User: An arginine at the start of a largely nonpolar helix marks this site on a DUF3592 domain-containing protein from Nitrobacteraceae.

The target's sequence is: MRWAVVIVAVGAFGIAIYDQYDKGANYQRVDARISSVNDQCYLEKVERGVITKTTFTSDLTRCETAELLRKEHPKWQGYHVMHKIEVRVVYVSPVDGATHQSSLQMSYFPNGKPLRAGDVLPVLASKTKAETTRSI

The starting minibinder, 86 residues long, is: SFEADVRQVLEDIQLLQMAHDTFQNFYDDAENDNPSEDSNRRMRIATVFLGKLDTLLKFKIEELKKLGKYAKKHGLTSIFERLLNQ

Computed backbone of the complex, before any changes:
Amino acid sequence: MRWAVVIVAVGAFGIAIYDQYDKGANYQRVDARISSVNDQCYLEKVERGVITKTTFTSDLTRCETAELLRKEHPKWQGYHVMHKIEVRVVYVSPVDGATHQSSLQMSYFPNGKPLRAGDVLPVLASKTKAETTRSI
Amino acid sequence: SFEADVRQVLEDIQLLQMAHDTFQNFYDDAENDNPSEDSNRRMRIATVFLGKLDTLLKFKIEELKKLGKYAKKHGLTSIFERLLNQ
């Protein structure tokens, strides 16, 4: 249906513009301090058919365990080790000038360098909700 | 015309794939933010659109397959394959 294709394409363009506007209007860049980093892993396999995509994942586990399973266990043949990195941060909110905590997730470290407690991480702090942040 | 019909379906597939990537990025950004009602709402919105996009892509791919069968029956296979490689 041609009209549905056009509507969805316009919607995708609109959501991208809205999201950039929202980040600029409702958030302020602040330097947060990392309080903890939790790097967990899982195994993932993506199978593509002509018109389908199927993703199989394991539960989260320690990254050393995931790598061992990928290498040595027949059940996990063809899987890749993926990362789910939770970074907890402390920052000063523009809402109240007070210290708040937040968390962010990422699938890889910026520039390939591990983040550590005490490192500075720029984040977008909400101008209206003291405990809300977004990634840049 | 056959050529125009094939070009239109291919353009629609490309547009739908670009839209899918846009909503997937929107979902991923929300998933990576600290959990809140706002981030959950953004993920829910993205999920609805990704579902509709998957359905539309399936319809367009079936339409392309039908054009491929038509091309085989009517001696238009070389034209069809040229358009796929453009």

How do they fit together?

Advisor: The structures are computed, and every verdict on binding comes from a prediction rather than a measurement. Binder helices 1 and 2 lie against the target helix running from Arg2 to Gln20. The end of helix 1 and the following loop reach the target's strands around Gln105 and Arg134. Each candidate is compared with the template, meaning the best design so far.

User: What does p.Ile61Ala do in binder helix 2?

Advisor: It ranks about the same, so the template stays. Ile61 rests against Ile51 in a target loop, which the shorter alanine hardly reaches. Binder Leu57 now meets that isoleucine and may make up for the loss.

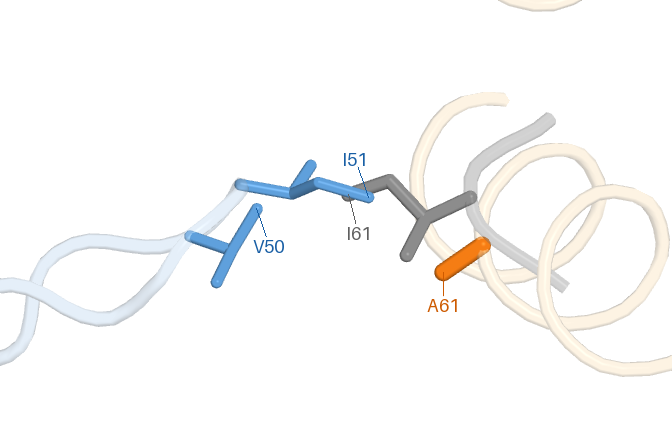
The p.Ile61Ala change beside target Val50 and Ile51, with the old side chain gray, the new one orange and target residues blue. These views use one predicted model apiece and draw its polar contacts as dashes; the discussion ignores those that don't recur across predictions.

User: How about p.Asp33Leu/p.Asp38Trp?

Advisor: This candidate is a far poorer predicted binder and is set aside. Asp33, at the end of helix 1, forms a salt bridge with target Arg134 and a hydrogen bond to the backbone of target Ser135. Asp38, in helix 2, only grazes target Tyr27. The candidate cannot be placed reliably, so its contacts are unknown. Leucine's side chain can make neither polar interaction, a plausible cause, but the bulky tryptophan may share the blame.

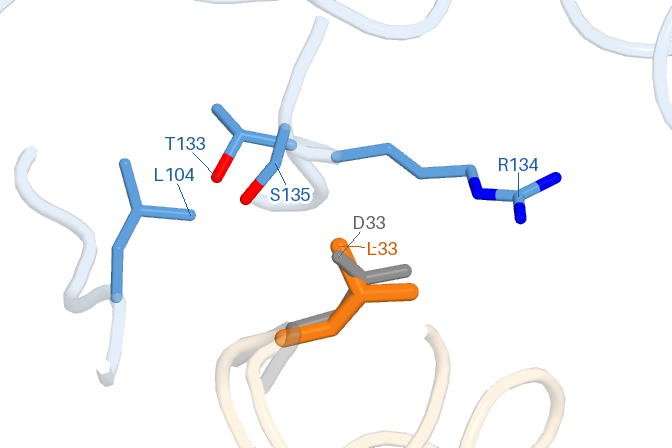
The p.Asp33Leu change, laid onto the template's pose, near target Leu104, Thr133, Arg134 and Ser135.

User: And p.Asn34Pro, in the loop between those helices?

Advisor: It ranks worse and is not kept. Asn34 makes a backbone-to-backbone hydrogen bond with target Ser103 and also bonds to the backbones of target Glu131 and Thr133. Proline only brushes this region, although binder Gln17 gains a bond to the backbone of target Ile51. With its rigid ring and no amide hydrogen, proline may keep the loop from fitting against the strands.

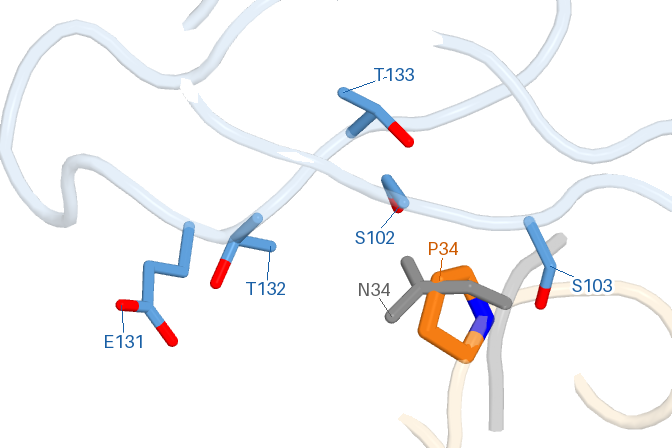
The p.Asn34Pro change with target Ser103, Glu131 and Thr133.

User: How does p.Phe26Arg fare in helix 1?

Advisor: It comes out behind, so Phe26 stays. The phenylalanine lies against target Ile15 and Asp19. Arginine touches both and adds a salt bridge to that aspartate, while binder Leu15 picks up target Val5. An aromatic ring beside the isoleucine seems worth more than the charge pair, perhaps because charged groups are costly to take out of water.

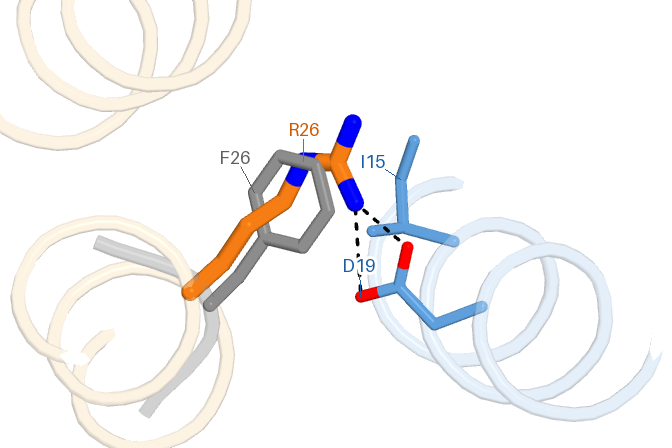
The p.Phe26Arg change against target Ile15 and Asp19.

User: What happens with p.Asp29Tyr, a turn further along?

Advisor: It is predicted to diminish binding sharply and is dropped. Binder Asp29 sits near target Asp19, so removing a like charge might look helpful, yet the tyrosine candidate has no dependable modelled position on the target. The ring may be too large for this spot, but there are no new contacts to confirm that.

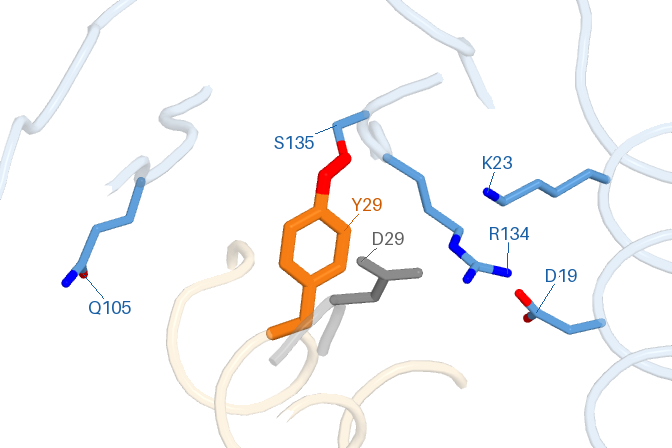
The p.Asp29Tyr change among target Asp19, Lys23, Gln105 and Arg134.

User: What about p.Leu56Tyr in helix 2?

Advisor: The prediction is about level, and the template keeps leucine. Leu56 touches target Ala4, and tyrosine extends that contact to target Val8. There appears to be room for a larger side chain, with little reward for filling it.

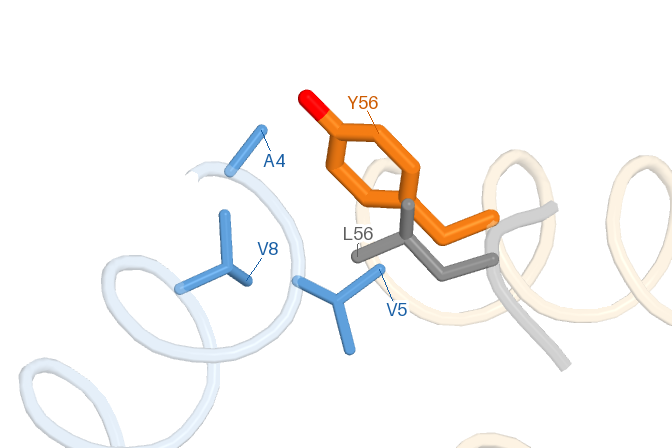
The p.Leu56Tyr change beside target Ala4, Val5 and Val8.

User: Where does p.Gln8Glu, early in helix 1, rank?

Advisor: It ranks better and becomes the template. Gln8 already lies against target Arg2, and glutamate adds a salt bridge with nearly the same shape. Binder Glu11 also pairs with that arginine, and binder Leu15 and Ala19 meet target Phe13, while binder Asn34 loses its bonds to target Glu131 and Thr133. An acid suits arginine, but the gain may owe as much to this wider adjustment as to the new bridge.

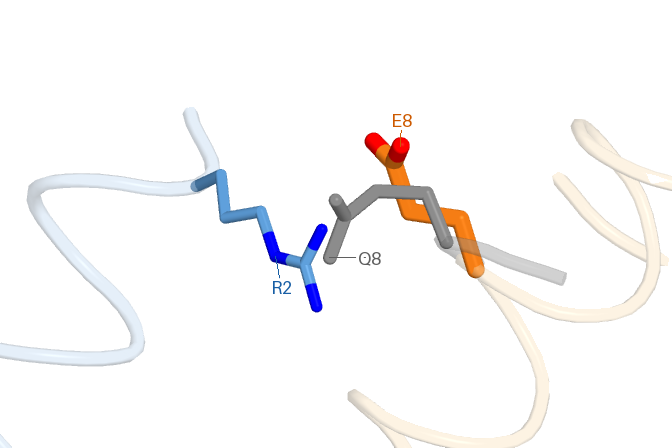
The p.Gln8Glu change next to target Arg2.

User: What follows from p.Asn32Asp, near the end of helix 1?

Advisor: The candidate is far inferior by the score, so Asn32 remains. Both residues touch target Gln105 and share a backbone hydrogen bond with it. Elsewhere, binder Ala19 loses target Ala9 and Phe13, binder Thr22 shifts from target Phe13 to Ala12, and binder Asn34 regains its lost bonds. The local contacts do not explain so large a drop.

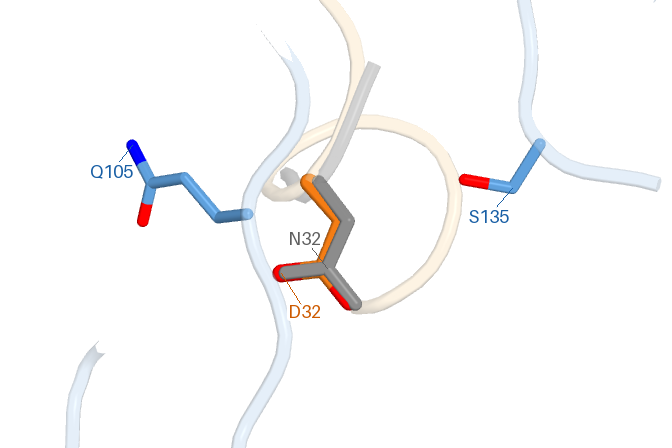
The p.Asn32Asp change with target Gln105 and Ser135.

User: And p.Glu11Leu/p.Phe26Met, both in helix 1?

Advisor: Together they give a poorer predicted binder, and neither is kept. Leucine gives up Glu11's salt bridge and scarcely reaches target Arg2. Methionine holds on to target Ile15 but loses Phe26's contact with target Asp19. Packing on target Ala9 and Phe13 also thins, and binder Asp38 comes near the like-charged target Asp22, although binder Asn34 recovers hydrogen bonds. Either change could be responsible.

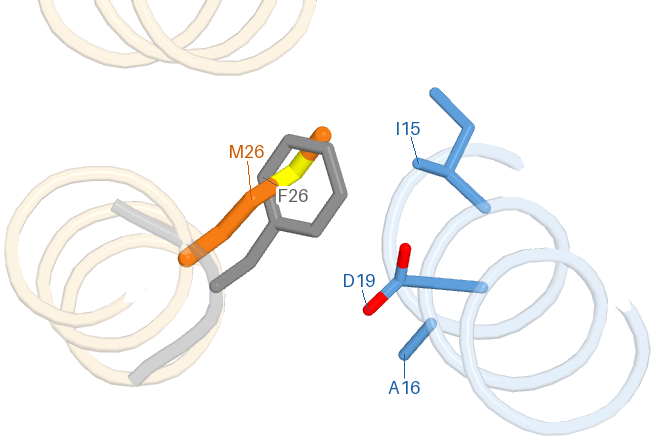
The p.Phe26Met change beside target Ile15, Ala16 and Asp19.

User: Does p.Phe49Tyr in helix 2 make a difference?

Advisor: It ranks much the same, leaving the template as it is. Phe49 covers target Gly11, Ala12 and Ile15, where the small residues leave room for a ring. Tyrosine keeps these contacts and adds target Val8, while binder Asn34 loses a hydrogen bond to target Ser103. Either ring seems to suit the patch.

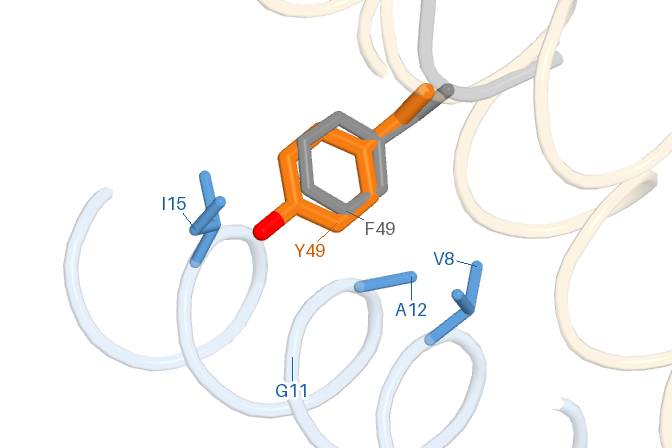
The p.Phe49Tyr change over target Val8, Gly11, Ala12 and Ile15.

User: What of p.Phe23Met in helix 1?

Advisor: It is predicted to boost binding and is carried forward. Methionine touches target Ala12 and Ile15 just as phenylalanine does, so the contacts alone do not explain the gain. A slimmer, flexible side chain may settle more easily against this nonpolar surface.

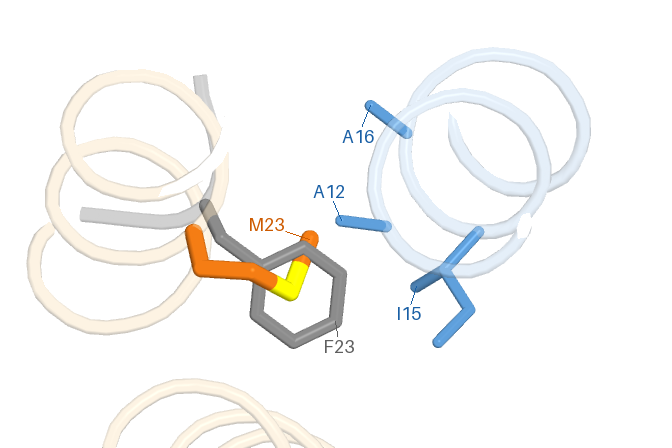
The p.Phe23Met change facing target Ala12, Ile15 and Ala16.

User: How does p.Glu8Ser compare with that template?

Advisor: It comes out about even, and Glu8 stays. Serine loses the salt bridge and is almost out of reach of target Arg2. Binder Glu11 loses its bridge too, and binder Asp12 no longer nestles against the arginine. This template apparently does not depend on those interactions.

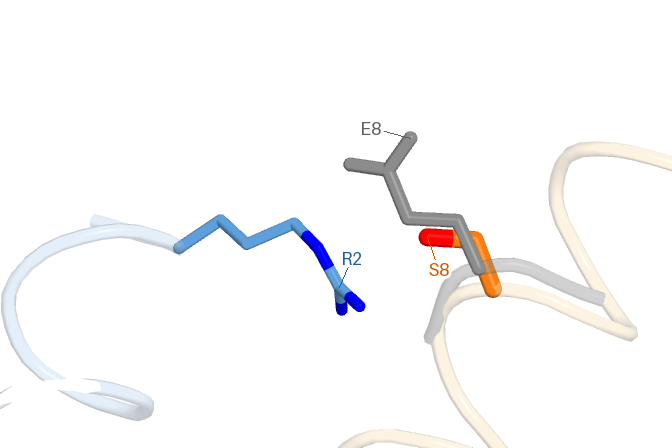
The p.Glu8Ser change near target Arg2.

User: What does p.Asp33Glu do?

Advisor: It is inferior by the score and is discarded. Glutamate keeps the salt bridge with target Arg134 but loses the hydrogen bond to the backbone of target Ser135. Binder Asn34 also loses its backbone bond with target Ser103, and binder Arg42 its packing against target Arg134. Charge alone seems insufficient here, and the extra methylene probably upsets the spacing.

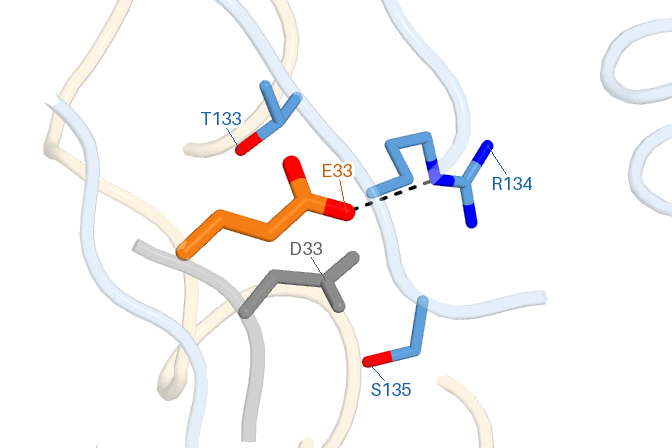
The p.Asp33Glu change beside target Thr133, Arg134 and Ser135.

User: And p.Asn34Gly/p.Ile61Ala?

Advisor: The pair comes out ahead and becomes the template. Glycine gives up Asn34's hydrogen bonds with target Ser103 and only skims that strand. Nearby, however, binder Glu31 gains a salt bridge with target Lys84, and binder Asn32 a backbone hydrogen bond to target Ser135. Ala61 again leaves target Ile51 to binder Leu57.

Since p.Ile61Ala alone is neutral in the starting design, glycine is the likelier contributor, though it is not tested separately. Its flexibility may let neighbouring residues settle against the target in a way that proline cannot.

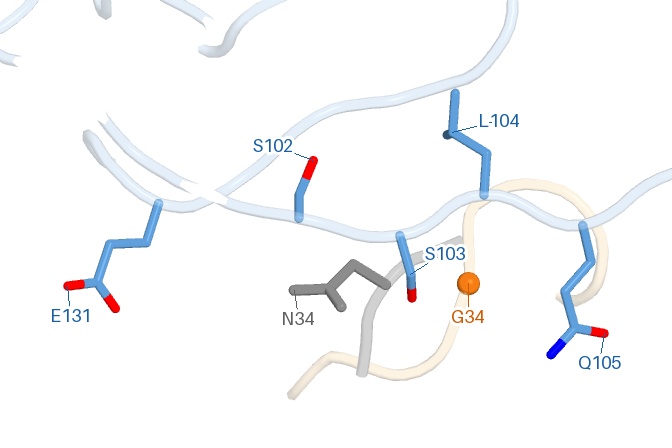
The p.Asn34Gly change along target Ser103, Leu104 and Gln105.

User: What if p.Glu8Gln restores the starting residue?

Advisor: Predicted binding hardly moves, and the template retains glutamate. Glutamine stays against target Arg2 without the salt bridge. The advantage of glutamate in the starting design thus seems to depend on the rest of the binder.

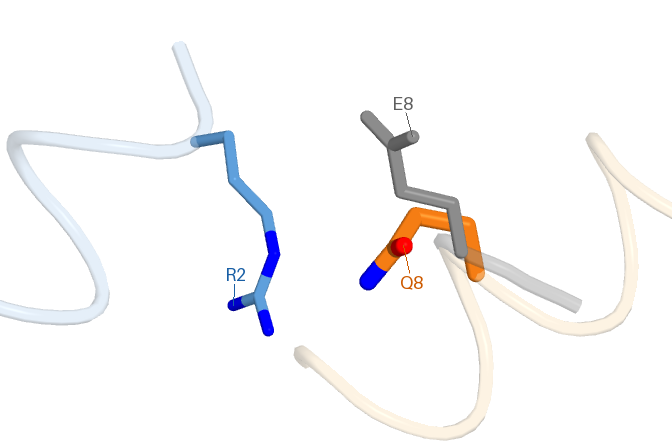
The p.Glu8Gln change alongside target Arg2.

User: How does p.Asn32Asp fare on this template?

Advisor: Here it ranks about the same and is not adopted. Both residues make backbone hydrogen bonds with target Gln105 and Ser135, which need no particular side chain. The earlier heavy penalty is absent, possibly because Gly34 makes the loop more forgiving, but the templates also differ at positions 23 and 61.

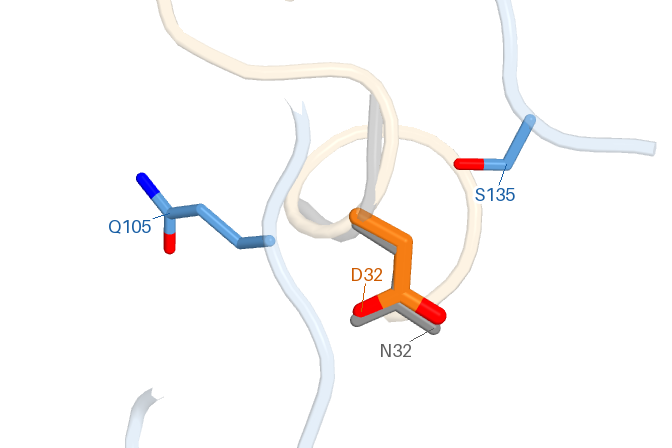
The p.Asn32Asp change near target Gln105 and Ser135.

User: What about p.Leu16Val in helix 1?

Advisor: The candidate is comparable by the score, so Leu16 stays. Both side chains touch target Val5, which binder Leu15 now reaches too. Binder Met18 loses target Phe13, and binder Ile45 loses target Ile15. A smaller nonpolar residue appears adequate.

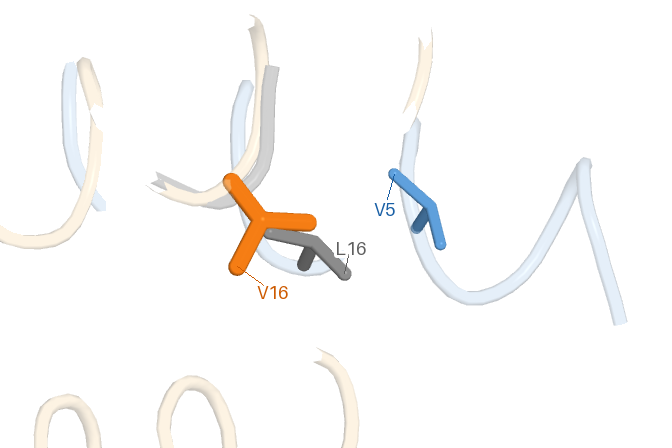
The p.Leu16Val change against target Val5.

User: And p.Glu8Asn?

Advisor: It comes out neither ahead nor behind, and the template is unchanged. Asparagine still touches target Arg2 and replaces the salt bridge with a hydrogen bond. As with serine and glutamine, a neutral polar residue seems sufficient.

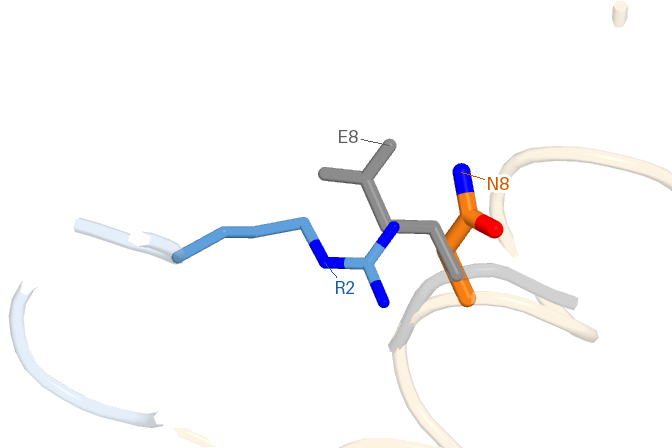
The p.Glu8Asn change with target Arg2.

User: Which design is best overall?

Advisor: The one carrying p.Gln8Glu/p.Phe23Met/p.Asn34Gly/p.Ile61Ala is a far better predicted binder than the start, and its interface is modelled with confidence.

Its sequence is: SFEADVREVLEDIQLLQMAHDTMQNFYDDAENDGPSEDSNRRMRIATVFLGKLDTLLKFKAEELKKLGKYAKKHGLTSIFERLLNQ

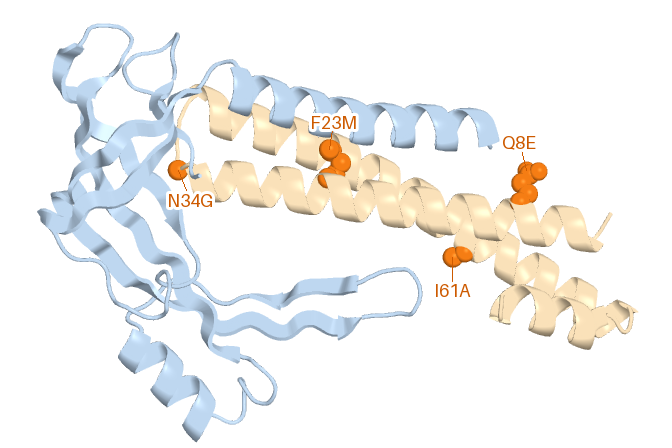
The whole final complex, with the target pale blue, the binder pale orange and side chains that differ from the start as orange spheres.

User: What does this target want from a binder?

Advisor: The predictions favor a nonpolar face along the target helix, built from binder residues including Leu15, Leu16, Ala19, Met23, Phe26, Phe49, Leu53 and Leu56. Methionine is preferred to phenylalanine at position 23, and phenylalanine to arginine at 26. Valine is tolerated at 16, as is tyrosine at 49 or 56.

Acidic groups flank that face. Binder Glu8, Glu11 and Asp12 surround target Arg2, although position 8 accepts neutral polar residues in the later templates. The other end is stricter: the predictions favor aspartate at 33, reaching both target Arg134 and the Ser135 backbone, and probably a flexible glycine at 34. They argue against glutamate at 33, proline at 34 and tyrosine at 29, and against the pairs p.Asp33Leu/p.Asp38Trp and p.Glu11Leu/p.Phe26Met. At 32 they favor keeping asparagine, since aspartate is neutral in one template and very costly in another.